How does a protein hold a surface that is partly oily and partly polar? Our target, a polymerase nucleotidyl transferase domain-containing protein from Candidatus Marsarchaeota, sets proline, leucine and aromatic rings beside charged side chains and a strand's backbone. Covering the oily parts releases water, but burying the polar parts costs energy unless they find new partners.

Our binder is a nanobody, numbered sequentially along its chain. Every structure and binding outcome here is a computer prediction rather than a measurement.

Here is the target: MEPLRTLKTLKAWRSLVDTIKTELKEHFEEMYVYGSVLTGRLTGSSDIDVILVCTNCNVTQAKIMAYQIIEKKIGYENSLLFDITVIKYENKHKPPYLWLLKGAQRIF

And here is the starting nanobody: DVQLVESGGGLVQAGGSLRLSCAASGFTSSTGFMYWGRQAPGKGREWVSGIDLKFGSTYYADSVKGRFTISRDNAKNTLYLQMNNLKPEDTALYYCARLVLGRRQRMYWGQGTQVTVSS

Structure prediction before any mutation:
Amino acid sequence: MEPLRTLKTLKAWRSLVDTIKTELKEHFEEMYVYGSVLTGRLTGSSDIDVILVCTNCNVTQAKIMAYQIIEKKIGYENSLLFDITVIKYENKHKPPYLWLLKGAQRIF
Amino acid sequence: DVQLVESGGGLVQAGGSLRLSCAASGFTSSTGFMYWGRQAPGKGREWVSGIDLKFGSTYYADSVKGRFTISRDNAKNTLYLQMNNLKPEDTALYYCARLVLGRRQRMYWGQGTQVTVSS
């Protein structure tokens, strides 16, 4: 993906998130976006940084499933823009995840 | 090889100051958090101060606010903790930690550096 095309896609990040959130909601308790897409300080190397919160899950397996859903919904090239962090619900109220969530925008 | 190496600990009188350093190497991601934790003898681990590596936001436990300052030298990939007005209850093994976010999500820990505050 060329840097200019990537930046244009990153500026439309809400549309991509809206596309993927419905199926992700079937598997995760909560979804947040954080990072440079919220501040508007985007470059061609920026990511769409996402936090997914789960209960009673294996974090590694849940992350793999999340990427598979994203790739299915928006295609391989657009899926590469996403950077997924999965946390267990029990850890969301503890540092460092507590700090991460303070700066995040809740999607669901 | 991922490595976190702490230094700067030692013996200091109450009211004194120390500056801890944590040299980080082998990390390919610039996102996530670095933070200081501590463990006093016979007690559990507690967090002390953290910094968001991307945005620079800083966090402090209530017990150290106004006395400790966290900072980072991006060029040296080094985290600092300036500790002022030290108290005997600050005596602990201080350790550096790194949370990597996203695809390579993982927690990393250093071995720690001892701080002992005498009355």

Each design is made from, and compared with, the best so far, which we call the working design.

## Design 1: F33V+Y35N

We begin with the rings of CDR1. Binder F33 and Y35 both lie against target P96 and W99, and F33 also reaches target L100. F33V+Y35N is predicted to render the binder far less potent. No reliable pose emerges. Shrinking both rings probably uncovers this hydrophobic helical patch, though we cannot divide the blame.

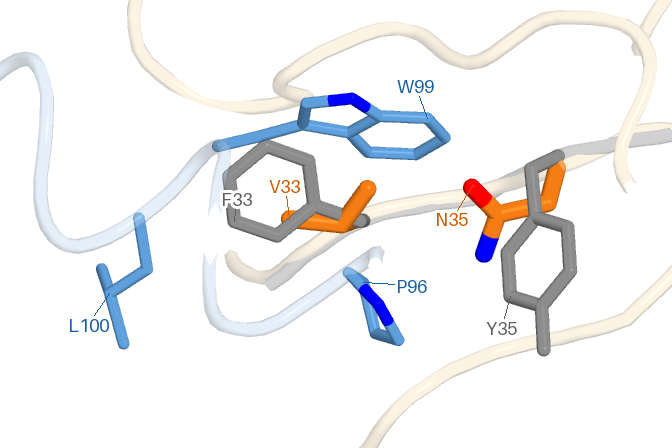
F33V+Y35N is laid onto the earlier pose, with old side chains gray, new ones orange, and target P96, W99 and L100 blue. In every panel, a dashed line is a polar contact in that particular model; the text goes by what most predictions agree on, which may be fewer bonds.

## Design 2: T31N+F55L

Binder T31 has no steady partner, while F55, in CDR2, rests on target G35 and T39. Adding T31N+F55L should make binding about the same. N31 grazes target D83, and L55 only brushes target T39, so the ring may contribute little at this stage. We keep the starting design.

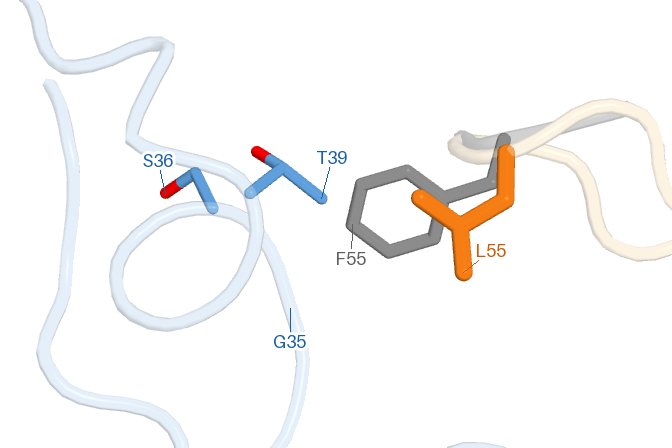
F55L is shown beside target G35, S36 and T39.

## Design 3: M107E

Now to CDR3, where M107 leans on target P96. Introducing M107E greatly increases predicted affinity, giving us a new working design. Yet E107 has no steady target contact, and binder R103 loses its salt bridge to target D83. The contacts don't explain this gain; longer-range electrostatics is one possibility.

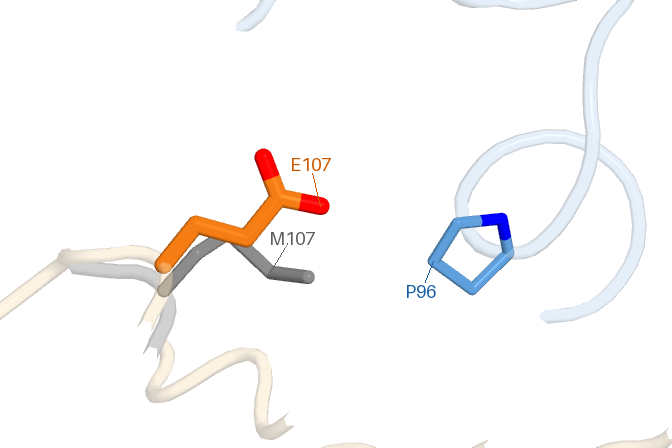
M107E appears with target P96.

## Design 4: G102F+Q105M

Binder G102 hydrogen-bonds through its backbone to target K63 and T85. Binder Q105 lies against target T85 and hydrogen-bonds to target K63 and the V86 backbone. The binder bearing G102F+Q105M is predicted to underperform the working design badly, and its placement becomes uncertain. Phenylalanine may crowd the close backbone approach, while methionine lacks glutamine's hydrogen-bonding amide.

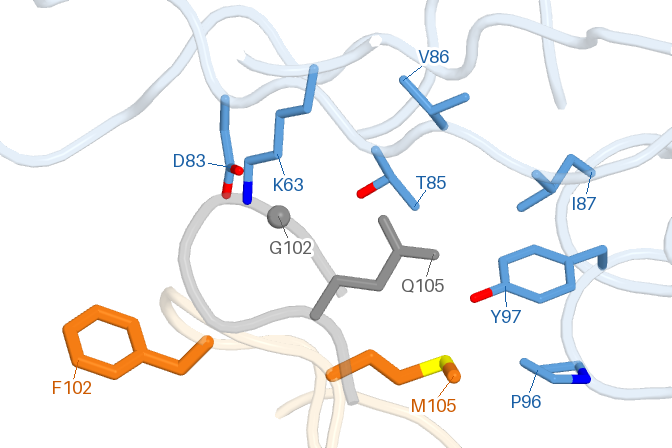
G102F+Q105M is shown with target K63, T85, V86 and Y97.

## Design 5: F33T+Y59F+G102S+R103F

Binder F33 touches target P96 and W99, the latter shared with binder Y59, and G102 makes the bonds just described. Binder R103 rests on target Y67, hydrogen-bonds to the target's F82 backbone, and bonds through its own backbone to target D83. Together, these mutations render the binder far less potent in the prediction. No trustworthy pose remains. Both oily and polar contacts may suffer, but no single mutation is isolated.

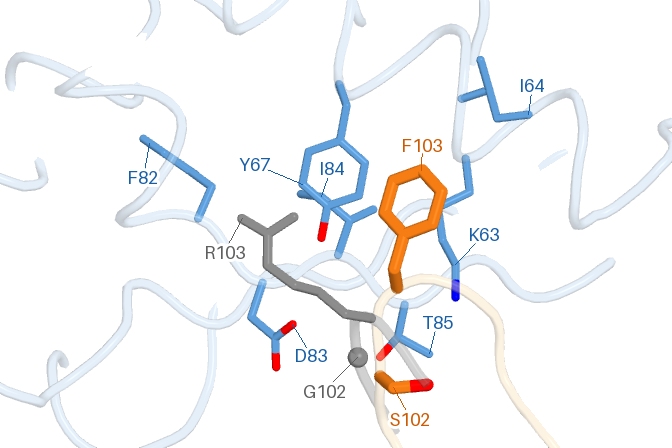
G102S+R103F is overlaid on the earlier pose near target K63, Y67, F82, D83 and T85.

## Design 6: Y35F+L99T

Binder Y35 currently touches target P96, and binder L99 covers target P96 and Y97. Adding Y35F+L99T should make binding tighter, so we carry both forward. F35 now meets target P95 and W99, while T99 keeps only target P96. Binder L101 trades target L100 for Y97. Perhaps the ring settles better without its hydroxyl, but the credit belongs to the pair.

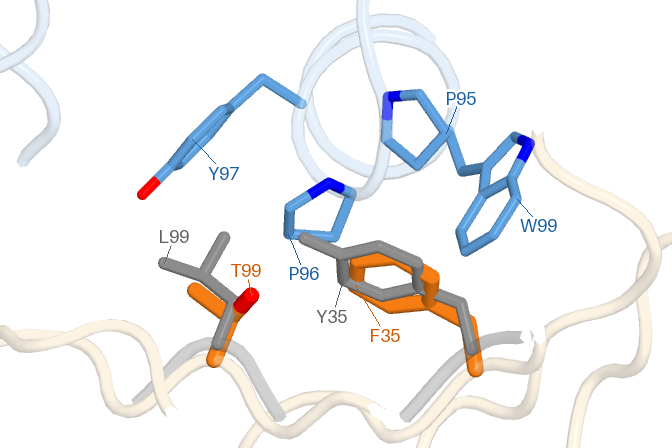
Y35F+L99T appears beside target P95, P96, Y97 and W99.

## Design 7: F35Y+R103E

Here we restore the hydroxyl to F35, which contacts target P95 and W99, and reverse the charge of R103, which engages target Y67, F82 and D83. Introducing F35Y+R103E sharply decreases predicted affinity, leaving no dependable pose. Since earlier designs accommodate Y35, suspicion falls on glutamate, which cannot donate arginine's side-chain hydrogen bonds and may repel target D83.

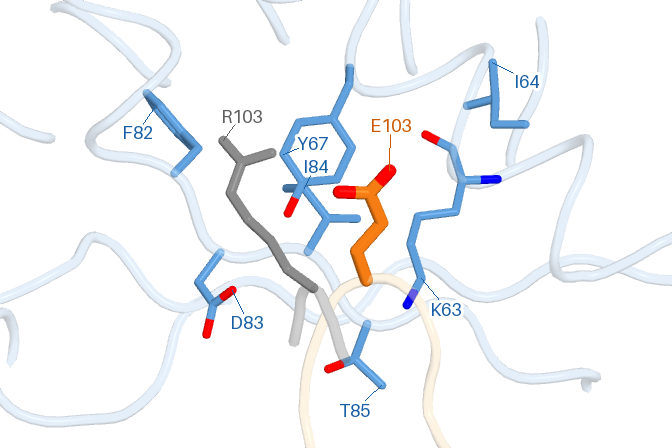
R103E is placed on the earlier pose among target K63, Y67, F82 and D83.

## Design 8: F33I+F35Y+K54V+T99I

Binder F33, F35 and T99 between them cover target P95, P96, W99 and L100, while binder K54 just skims target S36. The binder bearing all four mutations is predicted to outperform the working design, and replaces it.

I33 keeps the old ring's partners, Y35 meets target P96 and W99, and I99 spans target P96, Y97 and L100. V54 settles against target Y34 and G35. That tyrosine also gains packing from binder T31 and hydrogen bonds from binder D52 and the G32 backbone. Fuller coverage of both regions plausibly explains the joint gain.

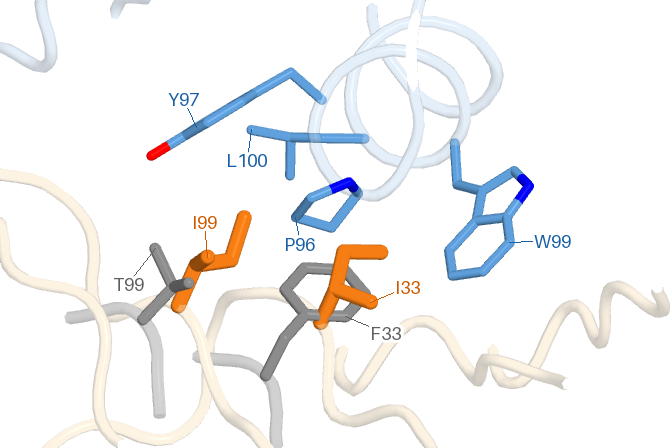
F33I+T99I is shown with target P96, Y97, W99 and L100.

## Design 9: Q105L

What happens if we change only Q105, with its hydrogen bonds to target K63 and the V86 backbone? Q105L is predicted to render the binder far less potent. Leucine sits against target T85 and Y97 but makes neither bond. A new bond from binder R103's backbone to target K63 evidently doesn't compensate. This spot seems to need the amide.

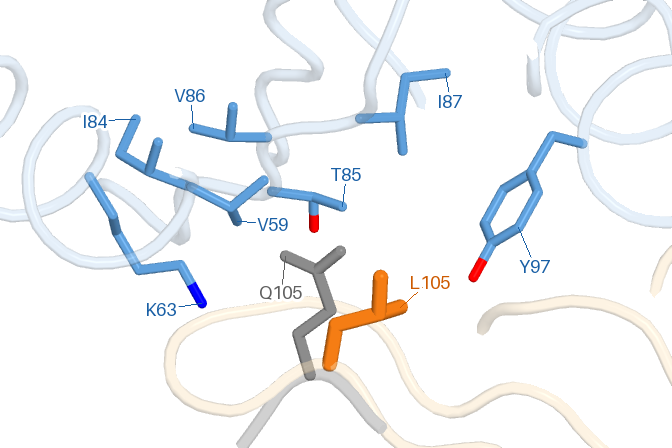
Q105L appears among target K63, T85, V86 and Y97.

## Design 10: I33M+D52Y

Binder I33 covers target P96, W99 and L100, and binder D52 touches and hydrogen-bonds to target Y34. Adding I33M+D52Y should make binding much weaker. M33 loses target P96, Y52 meets target L100 instead, and binder T31, G32 and V54 all let go of target Y34. The bulky new ring may dismantle that cluster, though methionine could contribute.

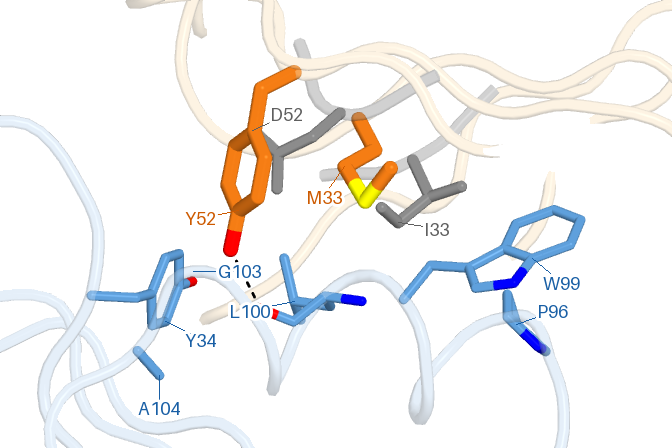
I33M+D52Y is shown near target Y34, P96, W99 and L100.

## Design 11: T31V+Q105Y

Binder T31 leans on target Y34, and Q105 links target K63 and V86. Introducing T31V+Q105Y greatly decreases computed affinity. V31 keeps its partner, but Y105 merely grazes target Y97. Despite some new contacts elsewhere, binder G32 and D52 lose their bonds to target Y34. Losing the amide is again a likely cause, although both mutations may matter.

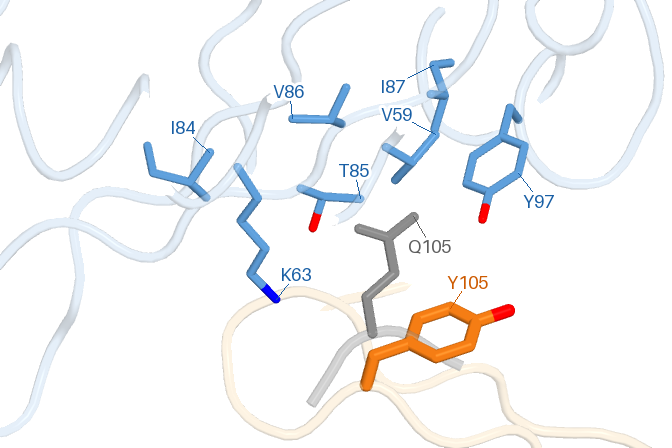
Q105Y is drawn with target K63, T85, V86 and Y97.

## Design 12: I33K+E107R

Binder I33 sits on target P96, W99 and L100, while E107 hardly reaches target P96. The binder bearing I33K+E107R is expected to fall far short of the working design. It cannot be placed with confidence. Burying lysine among oily groups is probably costly, and reversing the charge at 107 may undo glutamate's benefit.

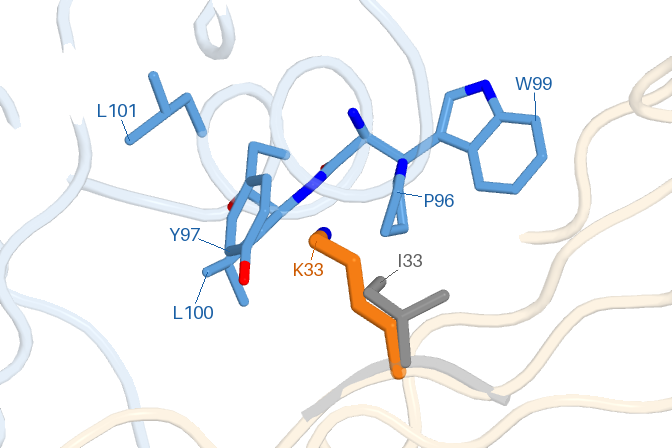
I33K is superimposed on the earlier pose beside target P96, W99 and L100.

## Design 13: L101V

Binder L101 bridges target Y34, T85 and L100. L101V renders the binder less potent in the prediction. Valine keeps those partners, but binder T31 leaves target Y34 and Q105 loses its bond to target K63, even as E107 gains one to target Y97. The shorter side chain may force its neighbours to adjust.

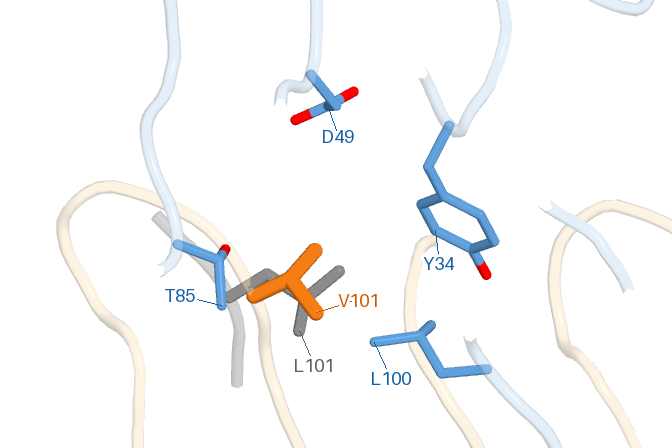
L101V is shown among target Y34, D49, T85 and L100.

## Design 14: I33G

Now we remove the side chain of I33, which contacts target P96, W99 and L100. Adding I33G should make binding weaker. Glycine only skims target L100, and binder T31 loses target Y34, though Y59 picks up target K102. Lost hydrophobic coverage is the simplest reading.

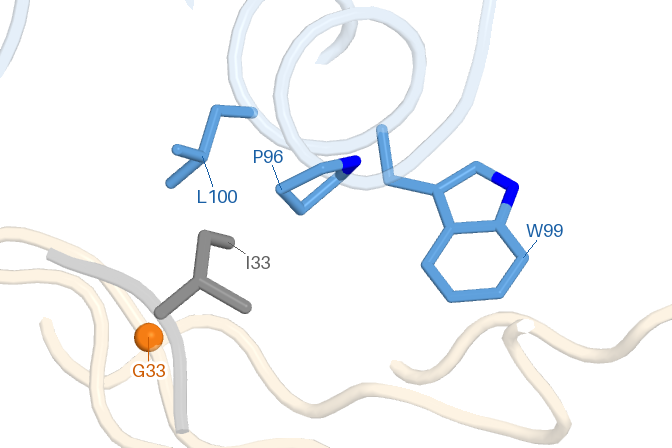
I33G appears with target P96, W99 and L100.

## Design 15: S30N+T31N+V54A+I99L

Binder S30 has no steady partner, T31 and V54 both touch target Y34, and I99 covers target P96, Y97 and L100. Introducing these four mutations leaves predicted affinity about unchanged, so the working design stays. N30 remains free, N31 brushes target D83, and L99 loses target L100. A54 keeps target Y34 and adds a backbone hydrogen bond to target R41. These positions seem tolerant, unless gains and losses cancel.

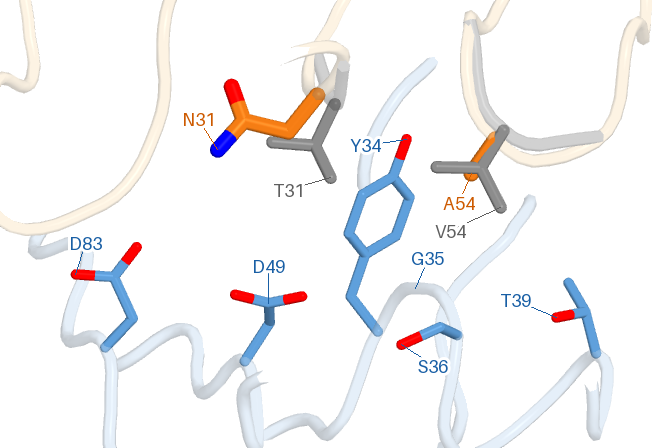
T31N+V54A is drawn near target Y34, G35 and D83.

## Design 16: L101S

We return to binder L101, between target Y34, T85 and L100. The binder bearing L101S is predicted to underperform the working design by a wide margin. Serine makes only glancing contact with target D49, D83 and T85, and CDR1 rearranges its contacts, with T31 and G32 leaving target Y34. Alongside valine's milder loss, this suggests that both reach and hydrophobicity count.

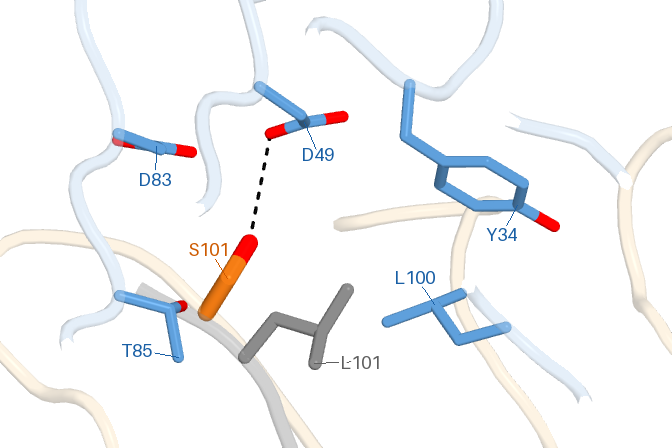
L101S is shown with target Y34, D49, D83, T85 and L100.

## Design 17: F55Y+Y59H+R103L+E107V

Binder F55 now nestles against target Y34, L38, T39 and G103. Y59 touches target W99, R103 engages target Y67, F82 and D83, and E107 grazes target P96. These mutations together are predicted to render the binder far less potent, with no convincing pose. Losing arginine's side-chain bond or glutamate's charge could be responsible, but we cannot separate them from the ring changes.

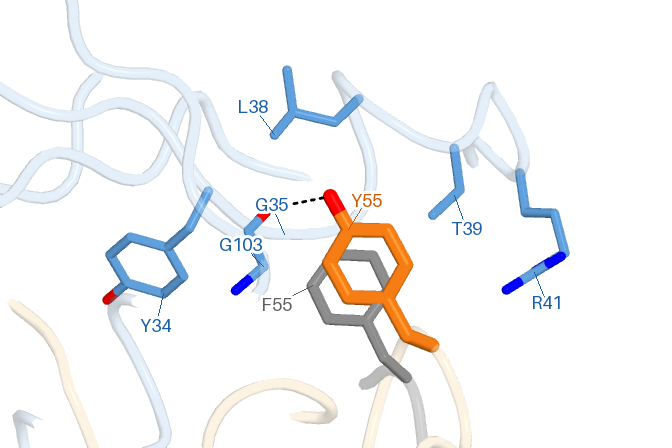
F55Y appears beside target Y34, L38, T39 and G103.

## What this target asks for

Design 8 is the best overall. It differs from the start by F33I+K54V+L99I+M107E and is predicted to bind far better, with a confidently modelled interface.

Here is its sequence: DVQLVESGGGLVQAGGSLRLSCAASGFTSSTGIMYWGRQAPGKGREWVSGIDLVFGSTYYADSVKGRFTISRDNAKNTLYLQMNNLKPEDTALYYCARIVLGRRQREYWGQGTQVTVSS

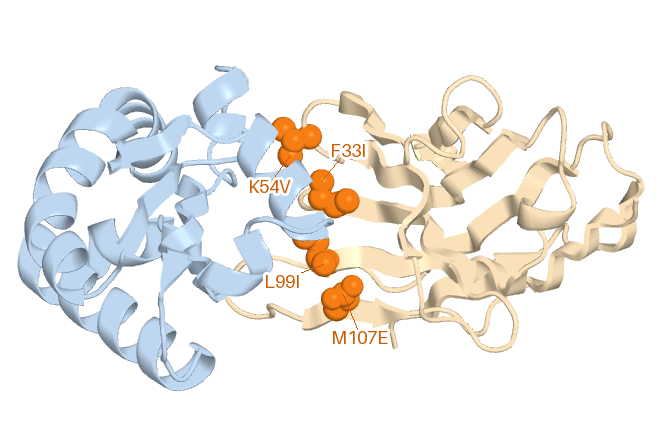
The whole final complex shows the target pale blue and the binder pale orange, with side chains that differ from the start as orange spheres.

Over the target's helical patch, around P96 and W99, the predictions favor hydrophobic coverage: isoleucines at binder positions 33 and 99, alongside rings at 35, 47 and 59. Around target Y34, they favor an arrangement of binder G32, D52, F55 and a small nonpolar residue at 54. Leucine at binder 101 joins these regions better than valine, and far better than serine.

Along the target's strand, they favor hydrogen bonding from binder G102, R103 and Q105. The case for glutamine is clearest, since the other two change only in combinations. Glutamate is favored at binder 107, for reasons the contacts leave open.

So the predictions allow some freedom at binder 30, 31, 54 and 99. They argue against stripping the side chain from 33, shortening 101 or replacing the amide at 105, and, more tentatively, against charge at 33, bulk at 52 or 102, and giving up arginine at 103.